# A minibinder against a clostridial helix-turn-helix regulator

The surface covered by this binder was a largely helical face of a helix-turn-helix transcriptional regulator from Clostridia, where hydrophobic side chains lay among charged ones. All structures and effects on binding were computed rather than measured.

Target: MLRNVIYALTSRSFLEYAIANGGKAMEVIEYIKQTMKEEGVTQMELGRRTGLTRQSVFDVLTRANPNFNTVRRIFNALDRDIDIRKKDGGELDIDKNSLYAVFEREAPGFGKLKAILEAMGYEFQYVRK

Starting binder: SNDDDDEDSEAYRKEVSSLIVKFLFLRARHILGKFQPEKALKLYKASYKSAKGYKKQYGPPFDNVLKEIKANIKILKKRVKEANQ

This is the structural model for those sequences.
């Protein structure tokens, strides 16, 4: 009971962390580019695999803040996925499928989502399928 | 700063706040609702009160958050009723 009151009081700190860090999505773009290089996948081939236009692929790889759903679609085309784990390695205390469902419905920016999850003690992990 | 910059910043804060509240309620539901539905209901009702406070500060985007909290309260009331029988 007391812990949940503390969590409610700390939601303002989550907001401020996410505001300060929500535009930071360059590391996932660097990961995508490195994966394409390792796999020999061109931007044109990525477009064929994902169904994205050539311009959309270019925009994702050159802009700082693609939405999560687009990033995950690209990951899947590279035989990768985005997992969610606790930073401290403990058992996940939130329903992962419910999180992904919110991501699909709300279509949030990747950096925004990453920062919110980090503030709450989670992290994205990039994994092979 | 320009009106566009202020509006974008405020819109961004509203979107982030909405997602944070949704994720907090998903976590509360997971941790508490599986094991202690009455405790989860209490905490969801308290969170609704907090979200109303955020609505006063940040306005309409929190209407969707409040609707989602209400929906979870409804589910938990049903689970509490079922657990008592």
């Amino acid at each position: 009971m007391l812990r949940n009151v503390i969590y409610a009081l700390t939601s303002r700190s989550f907001l401020e962390y996410a505001i300060a860090n929500g535009g930071k999505a360059m590391e996932v773009i660097e990961y995508i580019k490195q994966t394409m290089k390792e796999e020999g996948v061109t931007q044109m081939e990525l477009g064929r695999r994902t169904g994205l236009t050539r311009q959309s692929v270019f925009d994702v790889l050159t802009r700082a803040n693609p939405n999560f759903n687009t990033v995950r679609r690209i990951f899947n085309a590279l035989d990768r996925d985005i997992d969610i784990r606790k930073k401290d390695g403990g058992e996940l205390d939130i329903d992962k499928n419910s999180l992904y469902a919110v991501f699909e419905r709300e279509a949030p920016g990747f950096g925004k989502l990453k920062a919110i999850l980090e503030a709450m003690g989670y992290e994205f992990q990039y994994v092979r399928k | 700063s320009n009106d566009d910059d202020d509006e974008d910043s405020e819109a961004y804060r509203k979107e982030v706040s909405s997602l944070i509240v949704k994720f907090l309620f998903l976590r509360a539901r997971h941790i508490l609702g599986k094991f202690q539905p009455e405790k989860a209901l209490k905490l969801y009702k308290a969170s609704y009160k907090s979200a109303k406070g955020y609505k006063k500060q940040y306005g309409p985007p929190f209407d969707n958050v409040l609707k989602e909290i209400k929906a979870n309260i409804k589910i938990l009331k049903k689970r509490v009723k079922e657990a008592n029988q």

The binder's first helix ran across the target's L15, I19, L99, I116 and M120, forming salt bridges with E16, E106 and K112. Each trial made substitutions in the current lead, initially this 85-residue design, and was compared with it.

## 1. L24I

L24I changed a first-helix leucine that rested against the target's M120. The variant ranked worse, and no reliable pose emerged. Isoleucine is equally hydrophobic but branches nearer the backbone, so it may have fitted the helix or the methionine less well.

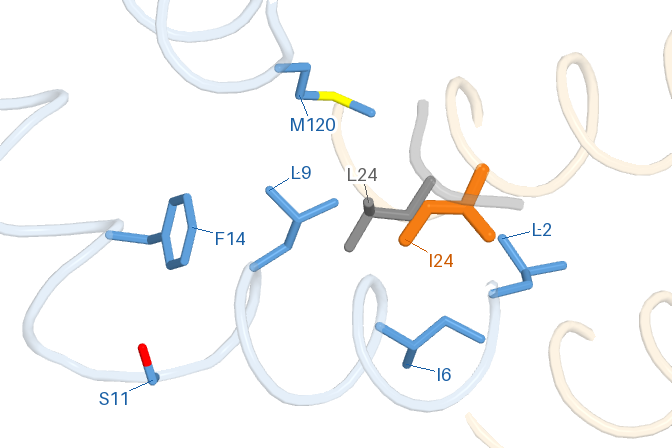
L24I near the target's F14 and M120, with the old side chain gray, the new one orange and target residues blue. In every panel, a dashed line is a polar contact in that particular model; the text follows the consensus of the predictions, so the two can differ.

## 2. G33N

G33N replaced a first-helix glycine with no stable target contact. This was predicted to be helpful, and the variant became the current lead. Asparagine made no lasting contact either, so any benefit was probably indirect, perhaps from a less flexible backbone.

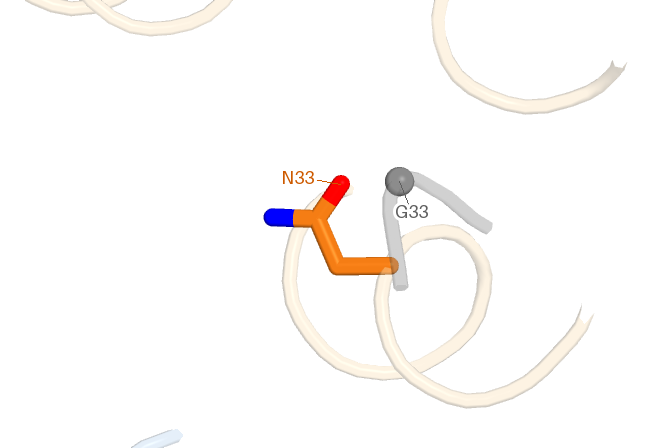
G33N, with no target residue near enough to draw.

## 3. A40Y

A40Y enlarged a second-helix alanine that did not engage the target. The design ranked far worse and could not be placed with confidence. Target contacts offered no explanation, though the large ring may have disrupted the binder's own packing.

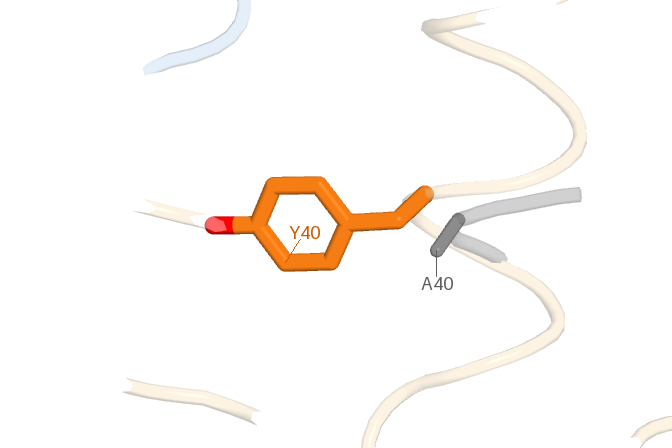
A40Y overlaid on the earlier pose, with no target residue close by.

## 4. L19Q

In the first helix, L19Q replaced a leucine lying against the target's E106 and I116. The change was predicted to be very harmful, leaving no dependable pose. A polar amide was probably a poor substitute for a hydrocarbon surface beside the target's isoleucine.

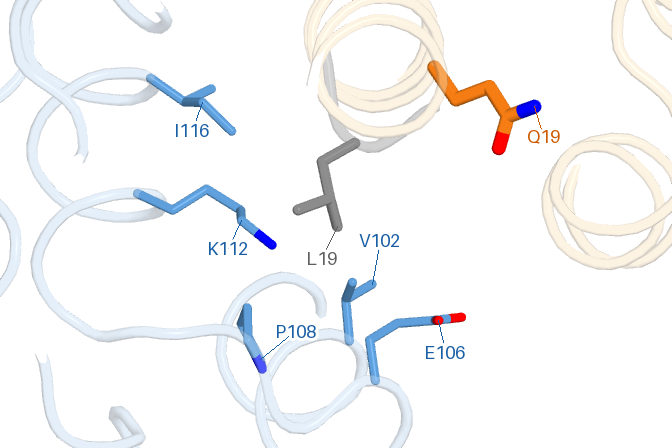
L19Q overlaid on the earlier pose, near the target's E106, K112 and I116.

## 5. E68Y

E68Y altered a third-helix glutamate with no regular target partner. The ranking hardly moved, and the lead was kept. Tyrosine also stayed off the interface, which probably explained the tolerance, although the binder's L24 gained a contact with the target's F14.

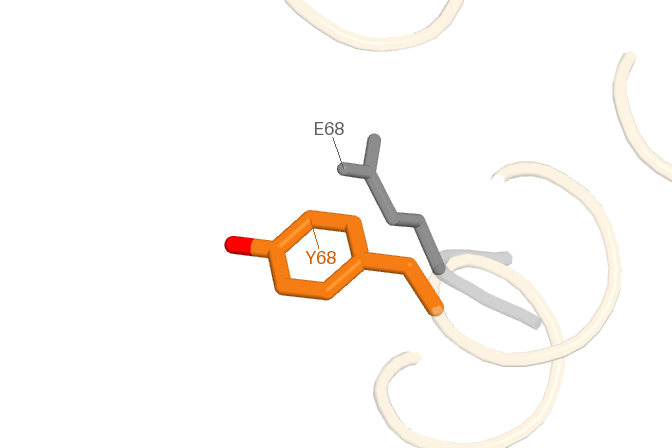
E68Y with the old binder overlaid on the new pose and no target residue nearby.

## 6. K39H

K39H exchanged a second-helix lysine that then had no persistent target contact. It was predicted to be harmless but was not carried forward. Histidine only grazed the target's L2, apparently too lightly to matter.

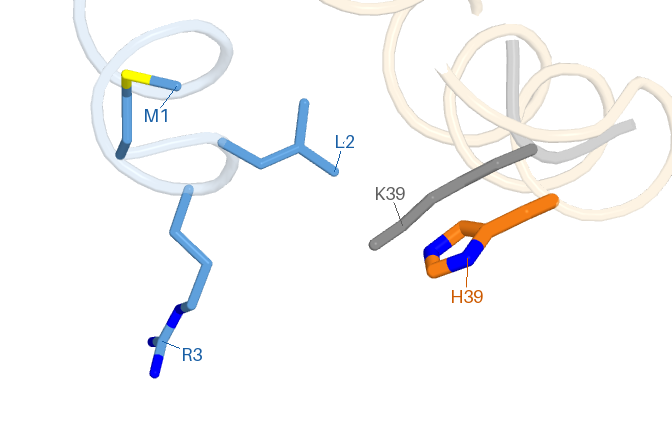
K39H near the target's M1, L2 and R3.

## 7. Y44S and S50E

Y44S and S50E changed two second-helix residues, neither in steady contact with the target. Together they ranked far better, and both entered the current lead.

The binder's S44 remained off the interface and its E50 just brushed the target's A119 and M120, but the pose shifted. Binder residues I20, K22 and F35 gained packing against the target's M120, E106 and E91, respectively. The binder's R13, V16 and I20 lost their respective contacts with the target's I19, L15 and F14. The new seating may have accounted for the gain, but neither substitution could be credited alone.

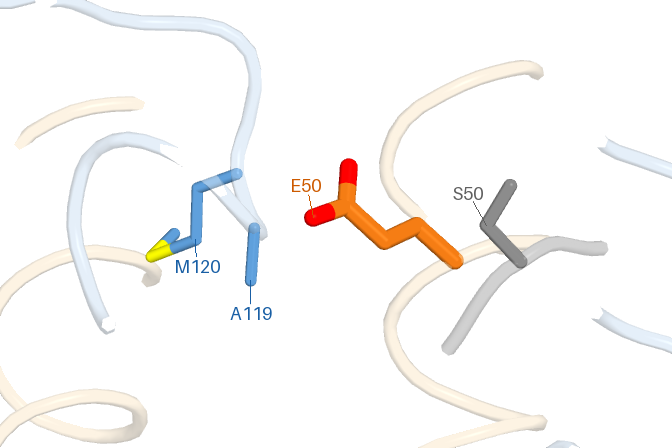
S50E beside the target's A119 and M120, with the old binder overlaid on the new pose.

## 8. K22S and E50I

K22S removed a first-helix lysine that lay against the target's E106 and formed a salt bridge with it, while E50I replaced the glutamate skimming the target's A119 and M120. This pair ranked far worse, with no trustworthy pose. Losing the charge pair was a plausible cause, as was undoing a contribution from the binder's E50, and the two could not be separated.

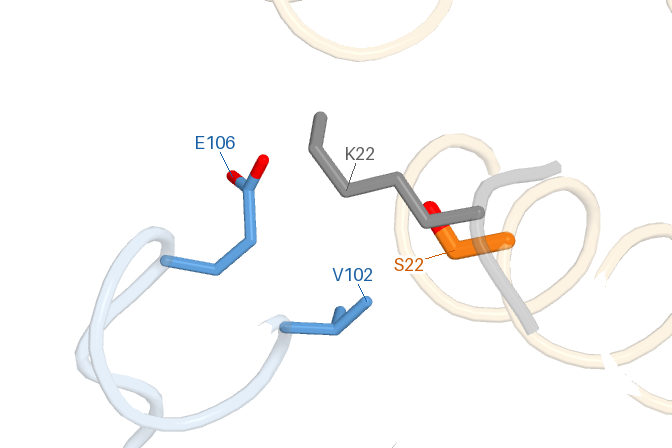
K22S near the target's V102 and E106.

## 9. L26W

L26W enlarged a first-helix leucine nestled against the target's I94, S98 and L99. The substitution was predicted to be harmful. Tryptophan kept the first two contacts but lost the third. The binder's nearby F23 also left the target's V102, F103 and L113 and picked up I94 and Y122, suggesting that the bulky ring disturbed the local fit.

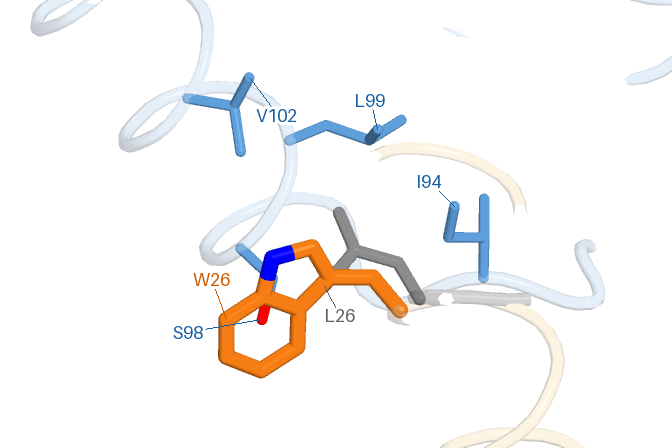
L26W among the target's I94, S98, L99 and V102.

## 10. F35Y

F35Y added a hydroxyl to a binder loop residue that leaned on the target's E91 and D93. The result ranked worse. Tyrosine kept the target's E91 and hydrogen-bonded to the backbone of L92, but lost D93. The binder's I31 also lost the target's D93, and its F23 lost V102. The new bond apparently did not repay the altered packing.

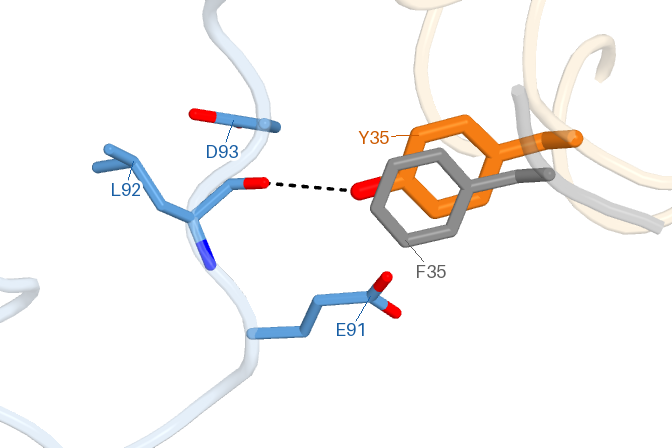
F35Y beside the target's E91, L92 and D93.

## 11. G53I and Y58H

In the second helix, G53I replaced a glycine without a stable target contact, and Y58H replaced a tyrosine touching the target's L15. The pair ranked about level with the lead and was not retained.

Isoleucine found no steady partner, whereas histidine met the target's S13, F14 and L15 and hydrogen-bonded to S13. The binder's V16, I20 and Y54 gained contacts with the target's L15, I116 and F14, respectively. These additions did not explain the unchanged ranking.

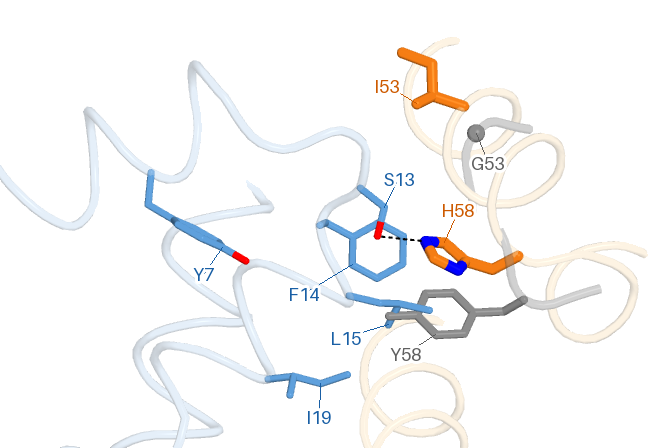
Y58H and G53I near the target's S13, F14 and L15.

## 12. R27Y and F35D

R27Y replaced a first-helix arginine that lay along the target's D93 and I94 and hydrogen-bonded to Y122. F35D replaced the loop phenylalanine against the target's E91 and D93. The combination was predicted to be very harmful, and its placement was uncertain. Removing a positive charge and adding a negative one beside this acidic loop probably created repulsion, though each substitution's share was unknown.

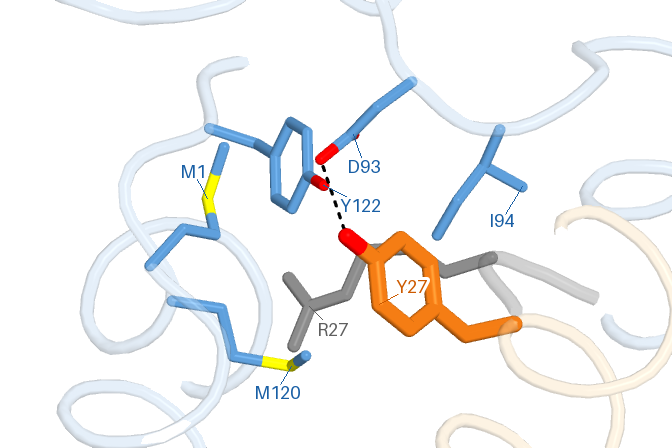
R27Y near the target's D93, I94 and Y122.

## 13. F23I and F35I

F23I shrank the first-helix ring that contacted the target's L99, V102, F103, L113, I116, L117 and M120. F35I changed the loop residue resting on the target's E91 and D93. The ranking was essentially unchanged, so the lead stood.

The binder's I23 retained only the target's L99 and M120, and its I35 only D93. Its K22 gained the target's V102, while its L19 lost E106. Such thinning of contacts did not explain the outcome, but keeping both positions hydrophobic may have sufficed.

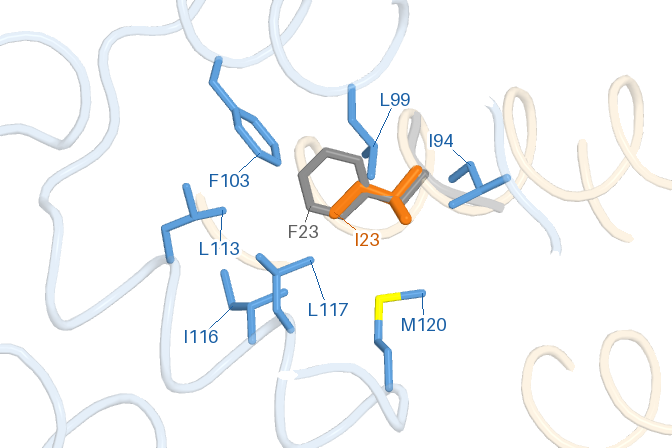
F23I among the target's L99, F103, L113, I116, L117 and M120.

## 14. Y54Q

Y54Q removed a second-helix ring that sat against the target's L15. The variant ranked far worse and yielded no convincing pose. Flexible, polar glutamine probably could not replace the ring's packing against that leucine or within the binder.

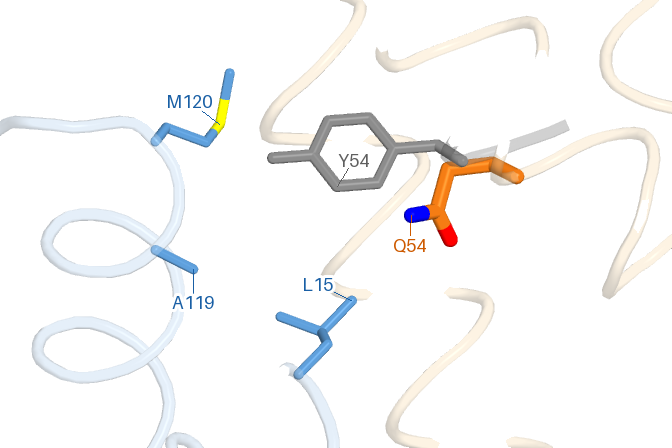
Y54Q overlaid on the earlier pose, near the target's L15, A119 and M120.

## 15. Q57Y

Q57Y replaced a second-helix glutamine hydrogen-bonded to the backbone of the target's R12. The predicted effect was neutral, and the lead remained. Tyrosine lay against the target's R3 instead, so either one contact offset the other or neither mattered much.

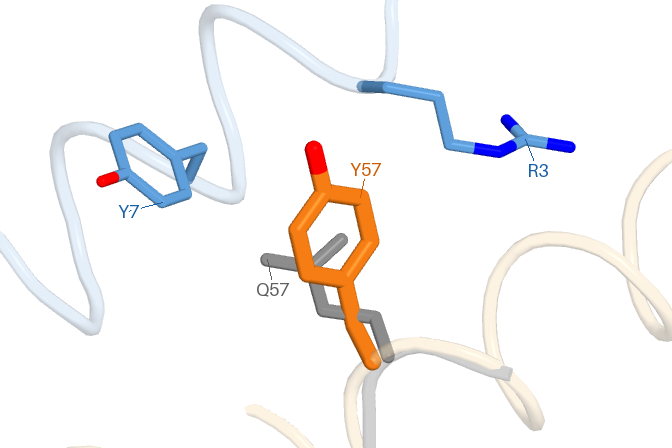
Q57Y near the target's R3 and Y7, with the old binder overlaid on the new pose.

## 16. Y58V

Y58V shortened the second-helix tyrosine touching the target's L15. It too was predicted to be harmless and was not adopted. Valine had no sustained target contact, suggesting, along with the earlier histidine variant, that this position contributed little.

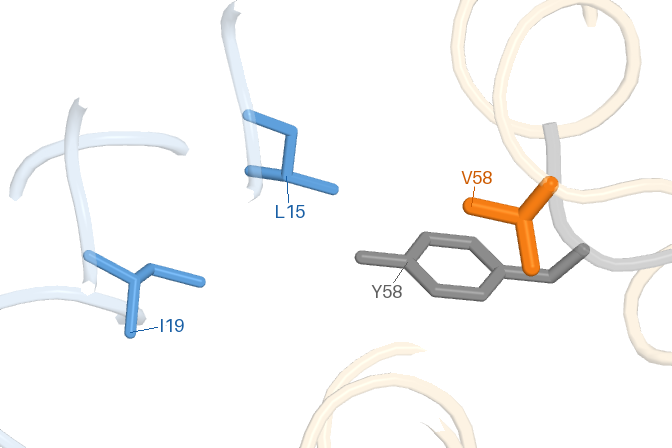
Y58V near the target's L15 and I19.

## The final design and the target's preferences

The best design was the lead from trial 7, carrying G33N, Y44S and S50E. It ranked far better than the start, and its interface was predicted with confidence.

Final binder: SNDDDDEDSEAYRKEVSSLIVKFLFLRARHILNKFQPEKALKLSKASYKEAKGYKKQYGPPFDNVLKEIKANIKILKKRVKEANQ

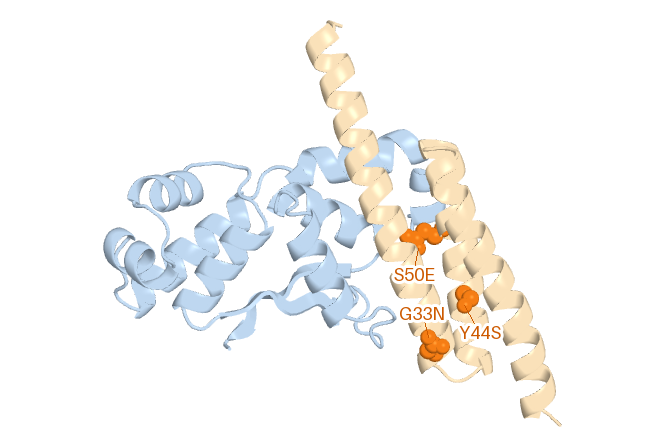
The whole final complex, with the target pale blue, the binder pale orange and side chains differing from the start as orange spheres.

The predictions favored leucines at binder positions 19, 24 and 26, facing the target's I116, M120 and L99, respectively, and tyrosine at position 54 against the target's L15. Binder positions 23 and 35 tolerated a joint change from phenylalanine to isoleucine, while positions 57 and 58 were permissive. The binder's N33 and the S44–E50 pair were worth keeping despite little direct contact.

On weaker evidence from paired substitutions, the predictions favored the binder's positive K22 and R27 beside the target's acidic E106 and D93. They argued against glutamine at binder positions 19 and 54, isoleucine at 24, large rings at 26 and 40, and tyrosine or, less certainly, aspartate at 35.